# Point mutants of a minibinder against a bacterial helix-turn-helix transcriptional regulator

The target is a bacterial helix-turn-helix transcriptional regulator.

Target sequence: MSMKDLARDPRQVGNLVRRARKKQGLSQSQLGDKAGLRQETISLIETGHPAAKLQTILGILAALDLELRIVPRSKGQAADIEEIF

Starting minibinder sequence: SEEEEARLPPEEREFLNGTLEEFSDRMFELLDALEAQYSLSAAQTSAILEVIAKATRKLASQLRKAKSPREMERALARAIRSVVRQVKAILAAN

Modelled complex:
């Protein structure tokens, strides 16, 4: 399995948020303060709760100095495709 | 109120924040372990995440009302036990 950071579902998005926050040395409370959110909201998003609004996710990413980019879904290498057959 | 509770002494506020983050870390570890050991259905995943969300909100409220670090530690222990119990029930219902 690839060790790359994927953002295909709320759990993976939460993992990325948590890693980025920790890499910047921020507590959940400090990130909440920067994003204008309660600490428990940060906690819920980091564990991948599916009810998070897009506006909330974007606000957290902005507080972490991150942005979303839309890219094509990865297809893997040719060897991966041959496994289908 | 939350405004009144936000006026807690800095040391008690930091203990509250640290306790809630400790719970979050334990929930993150729980989810990692479950994903490593089980093939969770979408329904099981949704139920588990809702249990964690409700426990997180309840703990945050209890911590804001707690009158001592000891009460905060007890609230943390109860929250973890409650989540574990409910998650076991969700897994057993499969």
């Amino acid at each position: 399995m690839s060790m790359k950071d994927l953002a295909r579902d709320p759990r993976q998005v939460g993992n990325l948020v948590r890693r980025a926050r920790k890499k910047q040395g921020l507590s959940q409370s400090q990130l909440g303060d920067k994003a204008g959110l309660r600490q428990e909201t940060i906690s819920l998003i980091e564990t991948g709760h599916p009810a998070a609004k897009l506006q909330t996710i974007l606000g957290i990413l902005a507080a972490l100095d991150l942005e979303l980019r839309i890219v094509p879904r990865s297809k893997g290498q040719a060897a991966d495709i041959e496994e289908i057959f | 109120s939350e405004e009144e509770e936000a006026r807690l002494p800095p040391e008690e506020r930091e203990f509250l924040n640290g306790t809630l983050e400790e719970f979050s870390d334990r929930m993150f570890e729980l989810l990692d372990a479950l994903e490593a050991q089980y093939s969770l259905s979408a329904a099981q995943t949704s139920a588990i995440l809702e249990v964690i969300a409700k426990a997180t909100r309840k703990l945050a409220s209890q911590l804001r009302k707690a009158k001592s670090p000891r009460e905060m530690e007890r609230a943390l222990a109860r929250a973890i036990r409650s989540v574990v119990r409910q998650v076991k029930a969700i897994l057993a219902a499969n």

All structures are predicted, and every binding outcome is computed from them rather than measured.

## E35K

The starting design is the first reference. Its E35, on helix 2, lies against target R11 and forms a salt bridge with it. The lysine mutant is classified as strongly affinity-reducing in the prediction. No reliable binding pose emerges, probably because an attraction to the arginine becomes a repulsion. E35 is retained.

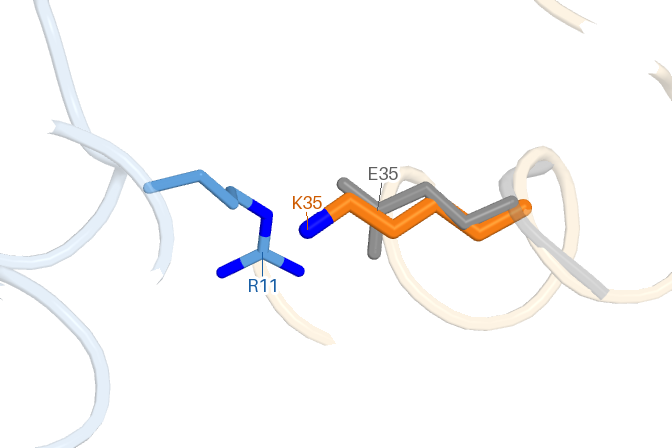
E35K overlaid on the reference pose near target R11, with the old side chain gray, the new one orange and the target residue blue. Each close-up shows one of several predicted models, with close polar atoms joined by dashes; only those that persist from model to model count as bonds in the text.

## F28H

Binder F28, on helix 2, rests against target N15 and R18. With histidine in its place, the reference is predicted to be outperformed as a binder. H28 keeps R18 and exchanges N15 for target E46 and T47. A smaller, more polar ring plausibly suits this charged and polar patch. F28H is carried forward into the reference.

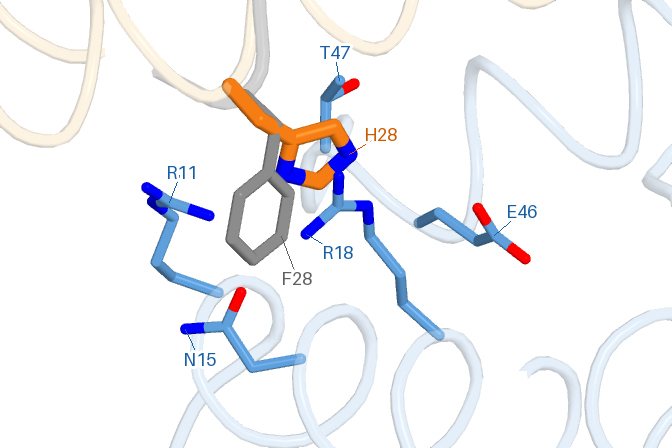
F28H with target R11, N15, R18, E46 and T47.

## A60E

Binder A60, on helix 3, touches target E40. The predicted affinity conferred by A60E trails that of the reference by a wide margin. E60 gains a salt bridge to target R38 but sits close to the like-charged E40. Binder L20 and R64 lose their interactions with E40, and binder T56 loses target L44. Repulsion and added bulk appear to cost more than the new bridge returns, and A60 stays.

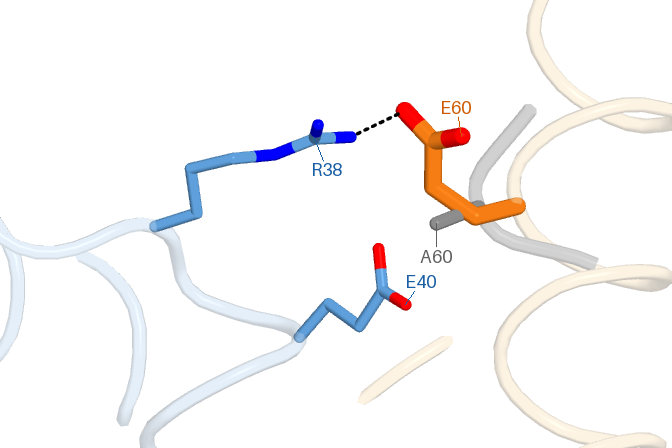
A60E with target R38 and E40.

## E50R

Binder E50, on helix 3, hydrogen-bonds to target H49. The arginine mutant is computed to be strongly affinity-reducing. The complex cannot be modelled with confidence, perhaps because a long, positive side chain cannot accept a hydrogen bond from histidine as glutamate can. The reference is unchanged.

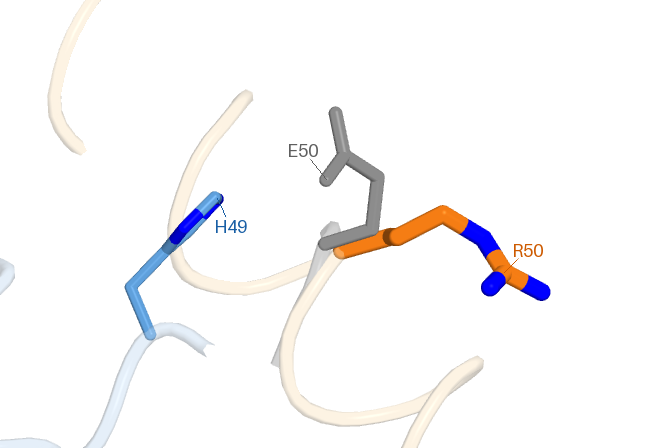
E50R with target H49.

## T56E

Binder T56, on helix 3, sits against target E40 and L44. If it becomes glutamate, the reference is expected to remain much the better binder. E56 hydrogen-bonds to target S43, but the original packing disappears and binder A53 also loses L44. A compact, uncharged residue probably fits better between an acid and a leucine. T56 is kept.

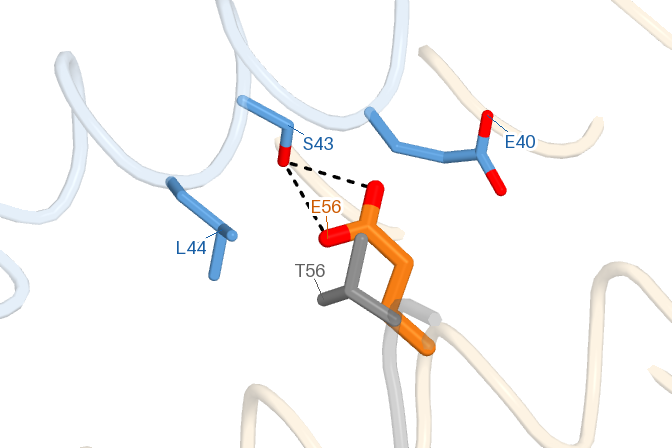
T56E with target E40, S43 and L44.

## L31I

Binder L31, on helix 2, contacts target R11 and T47. The modelled affinity with L31I roughly equals that of the reference. I31 touches the same residues, and binder E21 picks up a contact with target S27 to no evident benefit. Either isomer seems to supply adequate nonpolar surface. The mutation is not carried forward.

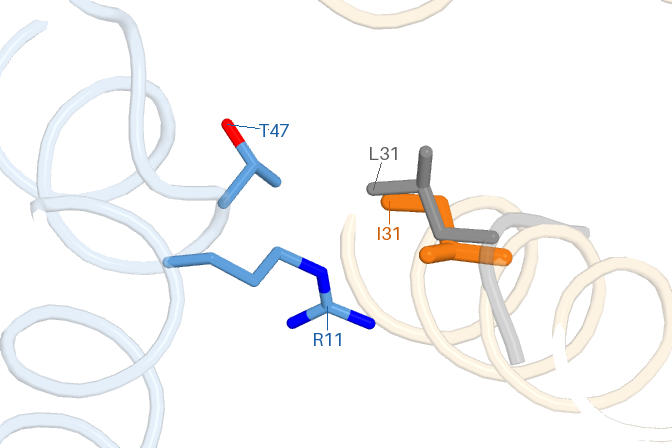
L31I with target R11 and T47.

## E50K

Lysine replaces binder E50, the hydrogen-bond partner of target H49. The prediction classes this mutant as strongly affinity-reducing. As with arginine, no dependable pose is found. Both results suggest a need for an acceptor or a negative charge, although neither separates losing glutamate from adding a cation. E50 remains.

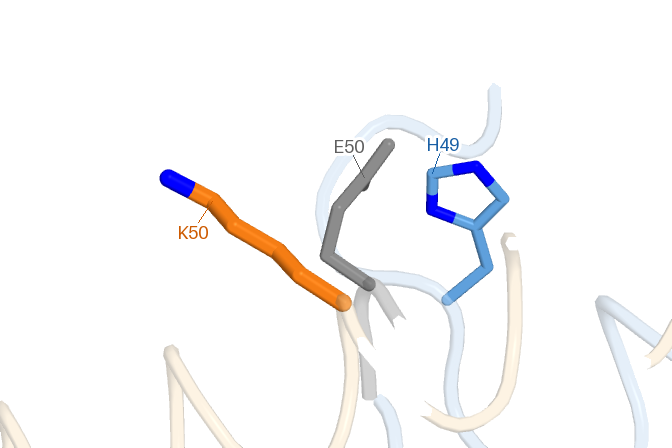
E50K with target H49.

## N17L

Binder N17, on helix 2, touches and hydrogen-bonds to target S29, and makes a backbone hydrogen bond with target Q39. If leucine is substituted, the reference is predicted to be the better binder by far. The mutant has no well-defined placement on the target, possibly because a nonpolar side chain cannot maintain the bond to S29. It is set aside.

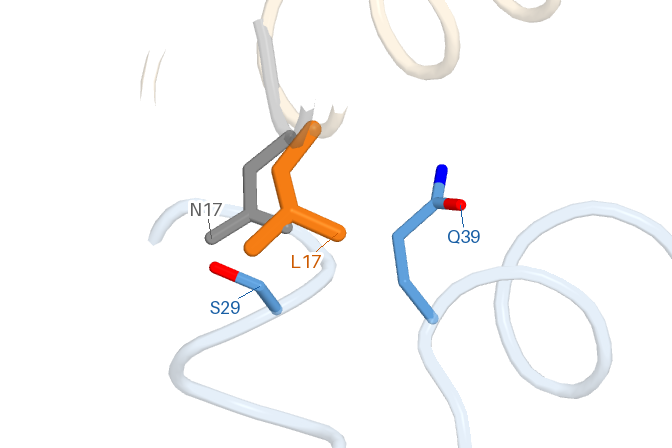
N17L with target S29 and Q39.

## L20A

Binder L20, on helix 2, lies across target Q39 and E40. The computed affinity with L20A falls far below that of the reference. The binding pose becomes uncertain. Alanine is probably too short to cover these residues, whose methylene groups offer packing surface despite their polar ends. L20 is retained.

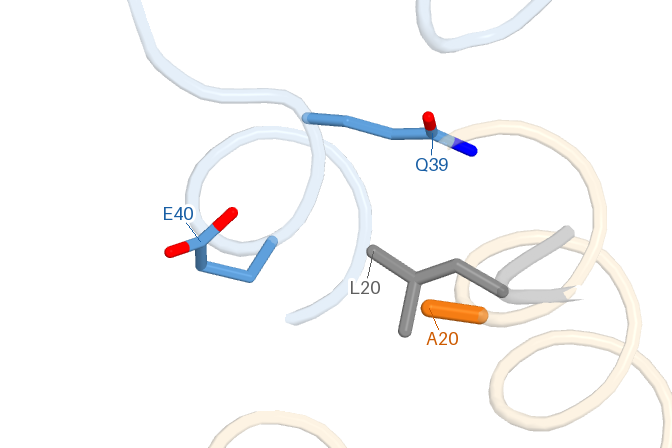
L20A overlaid on the reference pose, with target Q39 and E40.

## E21V

Binder E21, on helix 2, forms a salt bridge with target R21, rests against target Q28 and hydrogen-bonds to its backbone. The valine mutant is classified as strongly affinity-reducing in the model. No convincing complex results, presumably because a short, branched hydrocarbon can reproduce neither polar interaction. E21 stays.

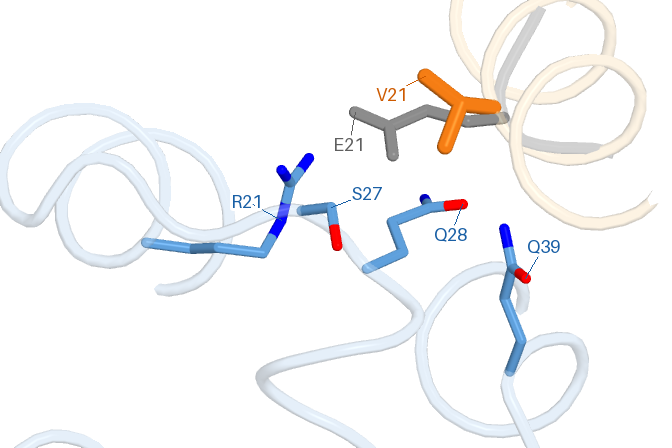
E21V overlaid on the reference pose, with target R21, S27, Q28 and Q39.

## H28Y

Binder H28 contacts target R18, E46 and T47. With tyrosine here, the reference is expected to bind far better than the mutant, for which no reliable pose is obtained. Since phenylalanine is accommodated in the starting design, the added hydroxyl may make the ring too long for the site. H28 is kept.

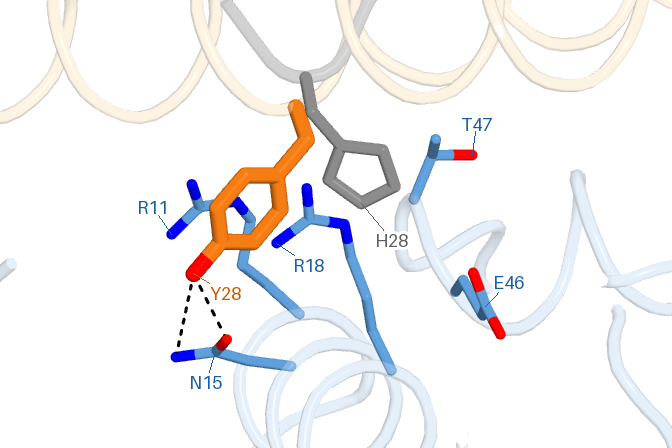
H28Y with target R11, N15, R18, E46 and T47.

## N17H

Histidine replaces binder N17, which hydrogen-bonds to target S29 and Q39. The predicted affinity conferred by N17H exceeds that of the reference. H17 preserves the interactions of asparagine and also packs against Q39. Unlike leucine, imidazole appears to add contact surface without giving up hydrogen bonding. N17H joins F28H in the reference.

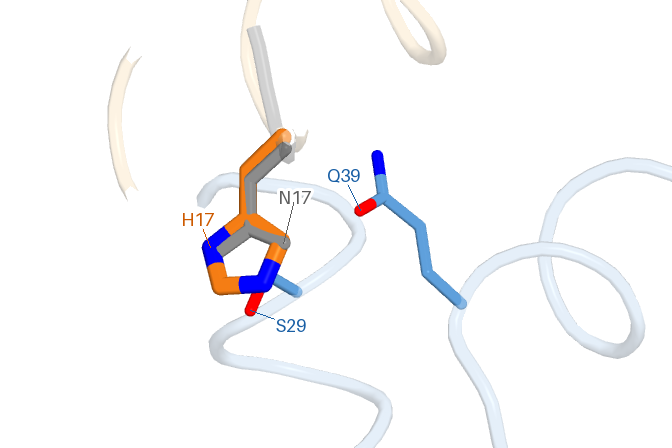
N17H with target S29 and Q39.

## H28E

Glutamate replaces the ring of binder H28, which lies against target R18, E46 and T47. This mutant is predicted to be strongly affinity-reducing. It cannot be placed on the target with confidence. Although R18 could pair with an acid, repulsion from E46 and the loss of ring packing may dominate. The reference keeps H28.

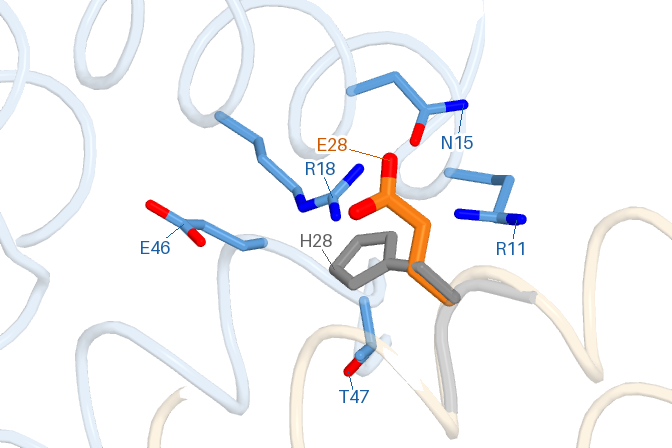
H28E overlaid on the reference pose, with target R11, N15, R18, E46 and T47.

## E35A

Binder E35 forms a salt bridge with target R11. If it is shortened to alanine, the reference is predicted to remain much the stronger binder. A35 makes no persistent contact with the target. Together with E35K, this suggests that the bridge itself matters, beyond simply avoiding a positive charge. E35 is retained.

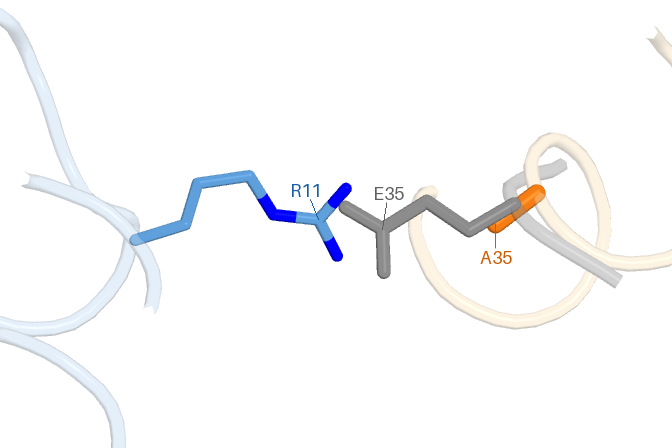
E35A with target R11.

## E21L

Leucine replaces binder E21, the partner of target R21 and Q28. The modelled affinity with E21L trails far behind that of the reference, and no trustworthy pose emerges. Leucine is larger than valine and better suited to helices, so their shared outcome points to the missing carboxylate as the likely cause. The reference is unchanged.

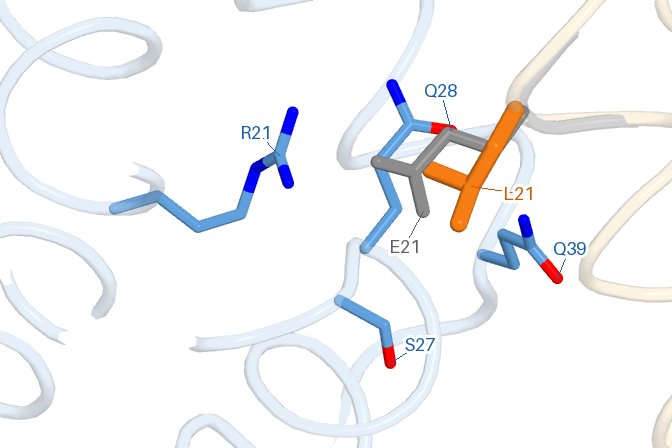
E21L overlaid on the reference pose, with target R21, S27, Q28 and Q39.

## R57L

Binder R57, on helix 3, only grazes target L44. The leucine mutant is classified as affinity-enhancing in the prediction. L57 packs against target E40 and L44, probably extending the nonpolar surface formed by binder A53 and T56 more effectively than a flexible, charged arginine. R57L enters the reference alongside N17H and F28H.

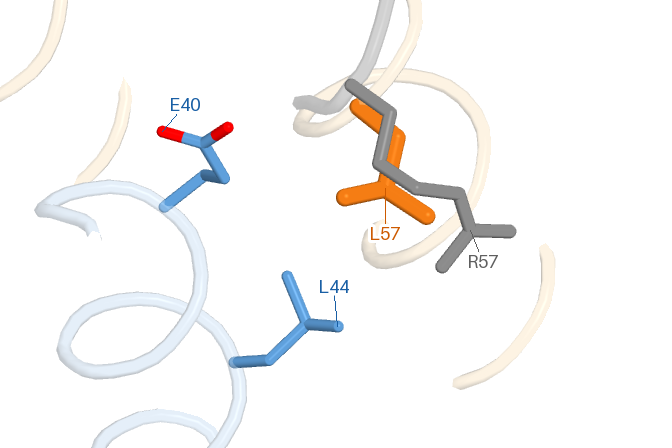
R57L with target E40 and L44.

## S24Q

Binder S24, on helix 2, hydrogen-bonds to target Q28 and S43. If glutamine takes its place, the reference is expected to be the far better binder. Q24 still touches both residues but bonds to neither. Its amide probably reaches beyond the spot where the short serine holds its hydroxyl. S24 is kept.

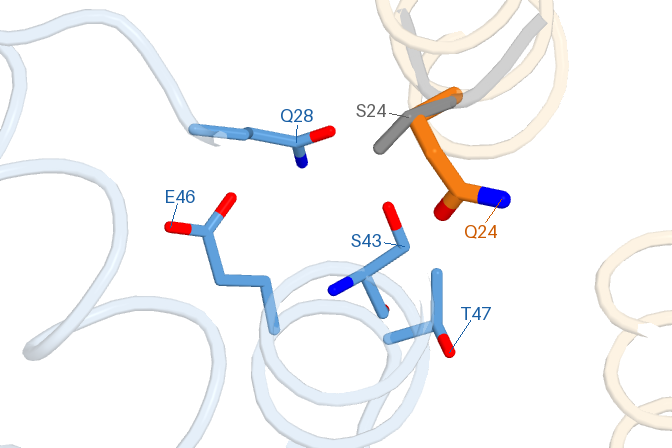
S24Q with target Q28, S43, E46 and T47.

## L34V

Binder L34, on helix 2, has no lasting contact with the target. The computed affinity with L34V about matches that of the reference. V34 does not engage the target either, which likely explains the neutral result. The mutation is not adopted.

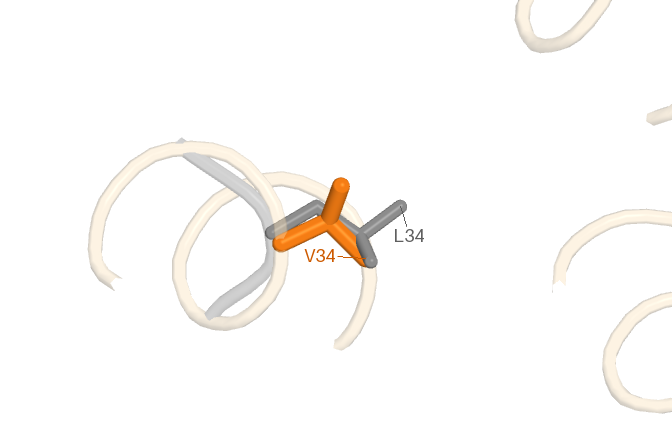
L34V, with no target residue near enough to be drawn.

## Final design

The best design of the series carries N17H, F28H and R57L. Its interface is modelled with confidence, and it is predicted to bind far better than the starting design.

Final sequence: SEEEEARLPPEEREFLHGTLEEFSDRMHELLDALEAQYSLSAAQTSAILEVIAKATLKLASQLRKAKSPREMERALARAIRSVVRQVKAILAAN

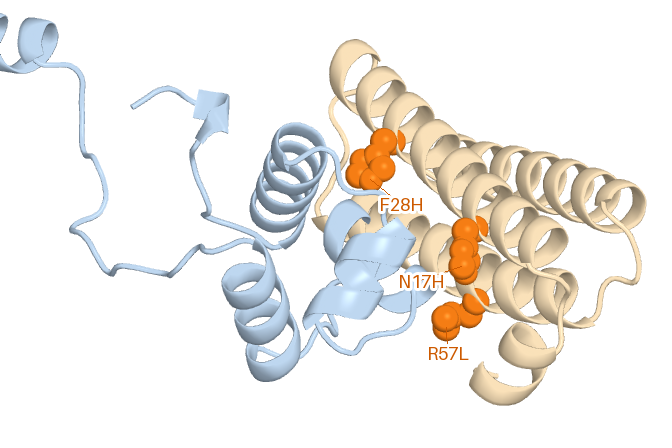
The final complex, with the target pale blue, the binder pale orange and the side chains introduced by N17H, F28H and R57L as orange spheres.

## What the predictions favor

The predictions favor a largely polar helix 2 with precisely placed acids. Binder E21 and E35 pair with target R21 and R11, and every replacement tested sharply lowers predicted affinity. Binder D25 bridges to target R18 and K22, and binder D32 to target R11, although neither acid is varied here. Among the residues compared, histidine is preferred at binder position 17, where it both packs and hydrogen-bonds, and at 28, where a compact polar ring seems to fit. Position 20 favors the bulk of leucine, position 24 favors the short hydroxyl side chain of serine, and position 31 accepts leucine or isoleucine.

On helix 3, the predictions favor uncharged packing around target E40 and L44, supplied by binder A53, T56, L57 and A60, together with a hydrogen bond from binder E50 to target H49.

The binder changes to avoid are removing the acid at 21 or 35, placing a cation at 50, and introducing glutamate at 28, 56 or 60, near the target's own acids. Leucine at 17, alanine at 20, glutamine at 24 and tyrosine at 28 are also disfavored. The predicted gains come from side chains that improve packing while leaving the existing polar interactions in place.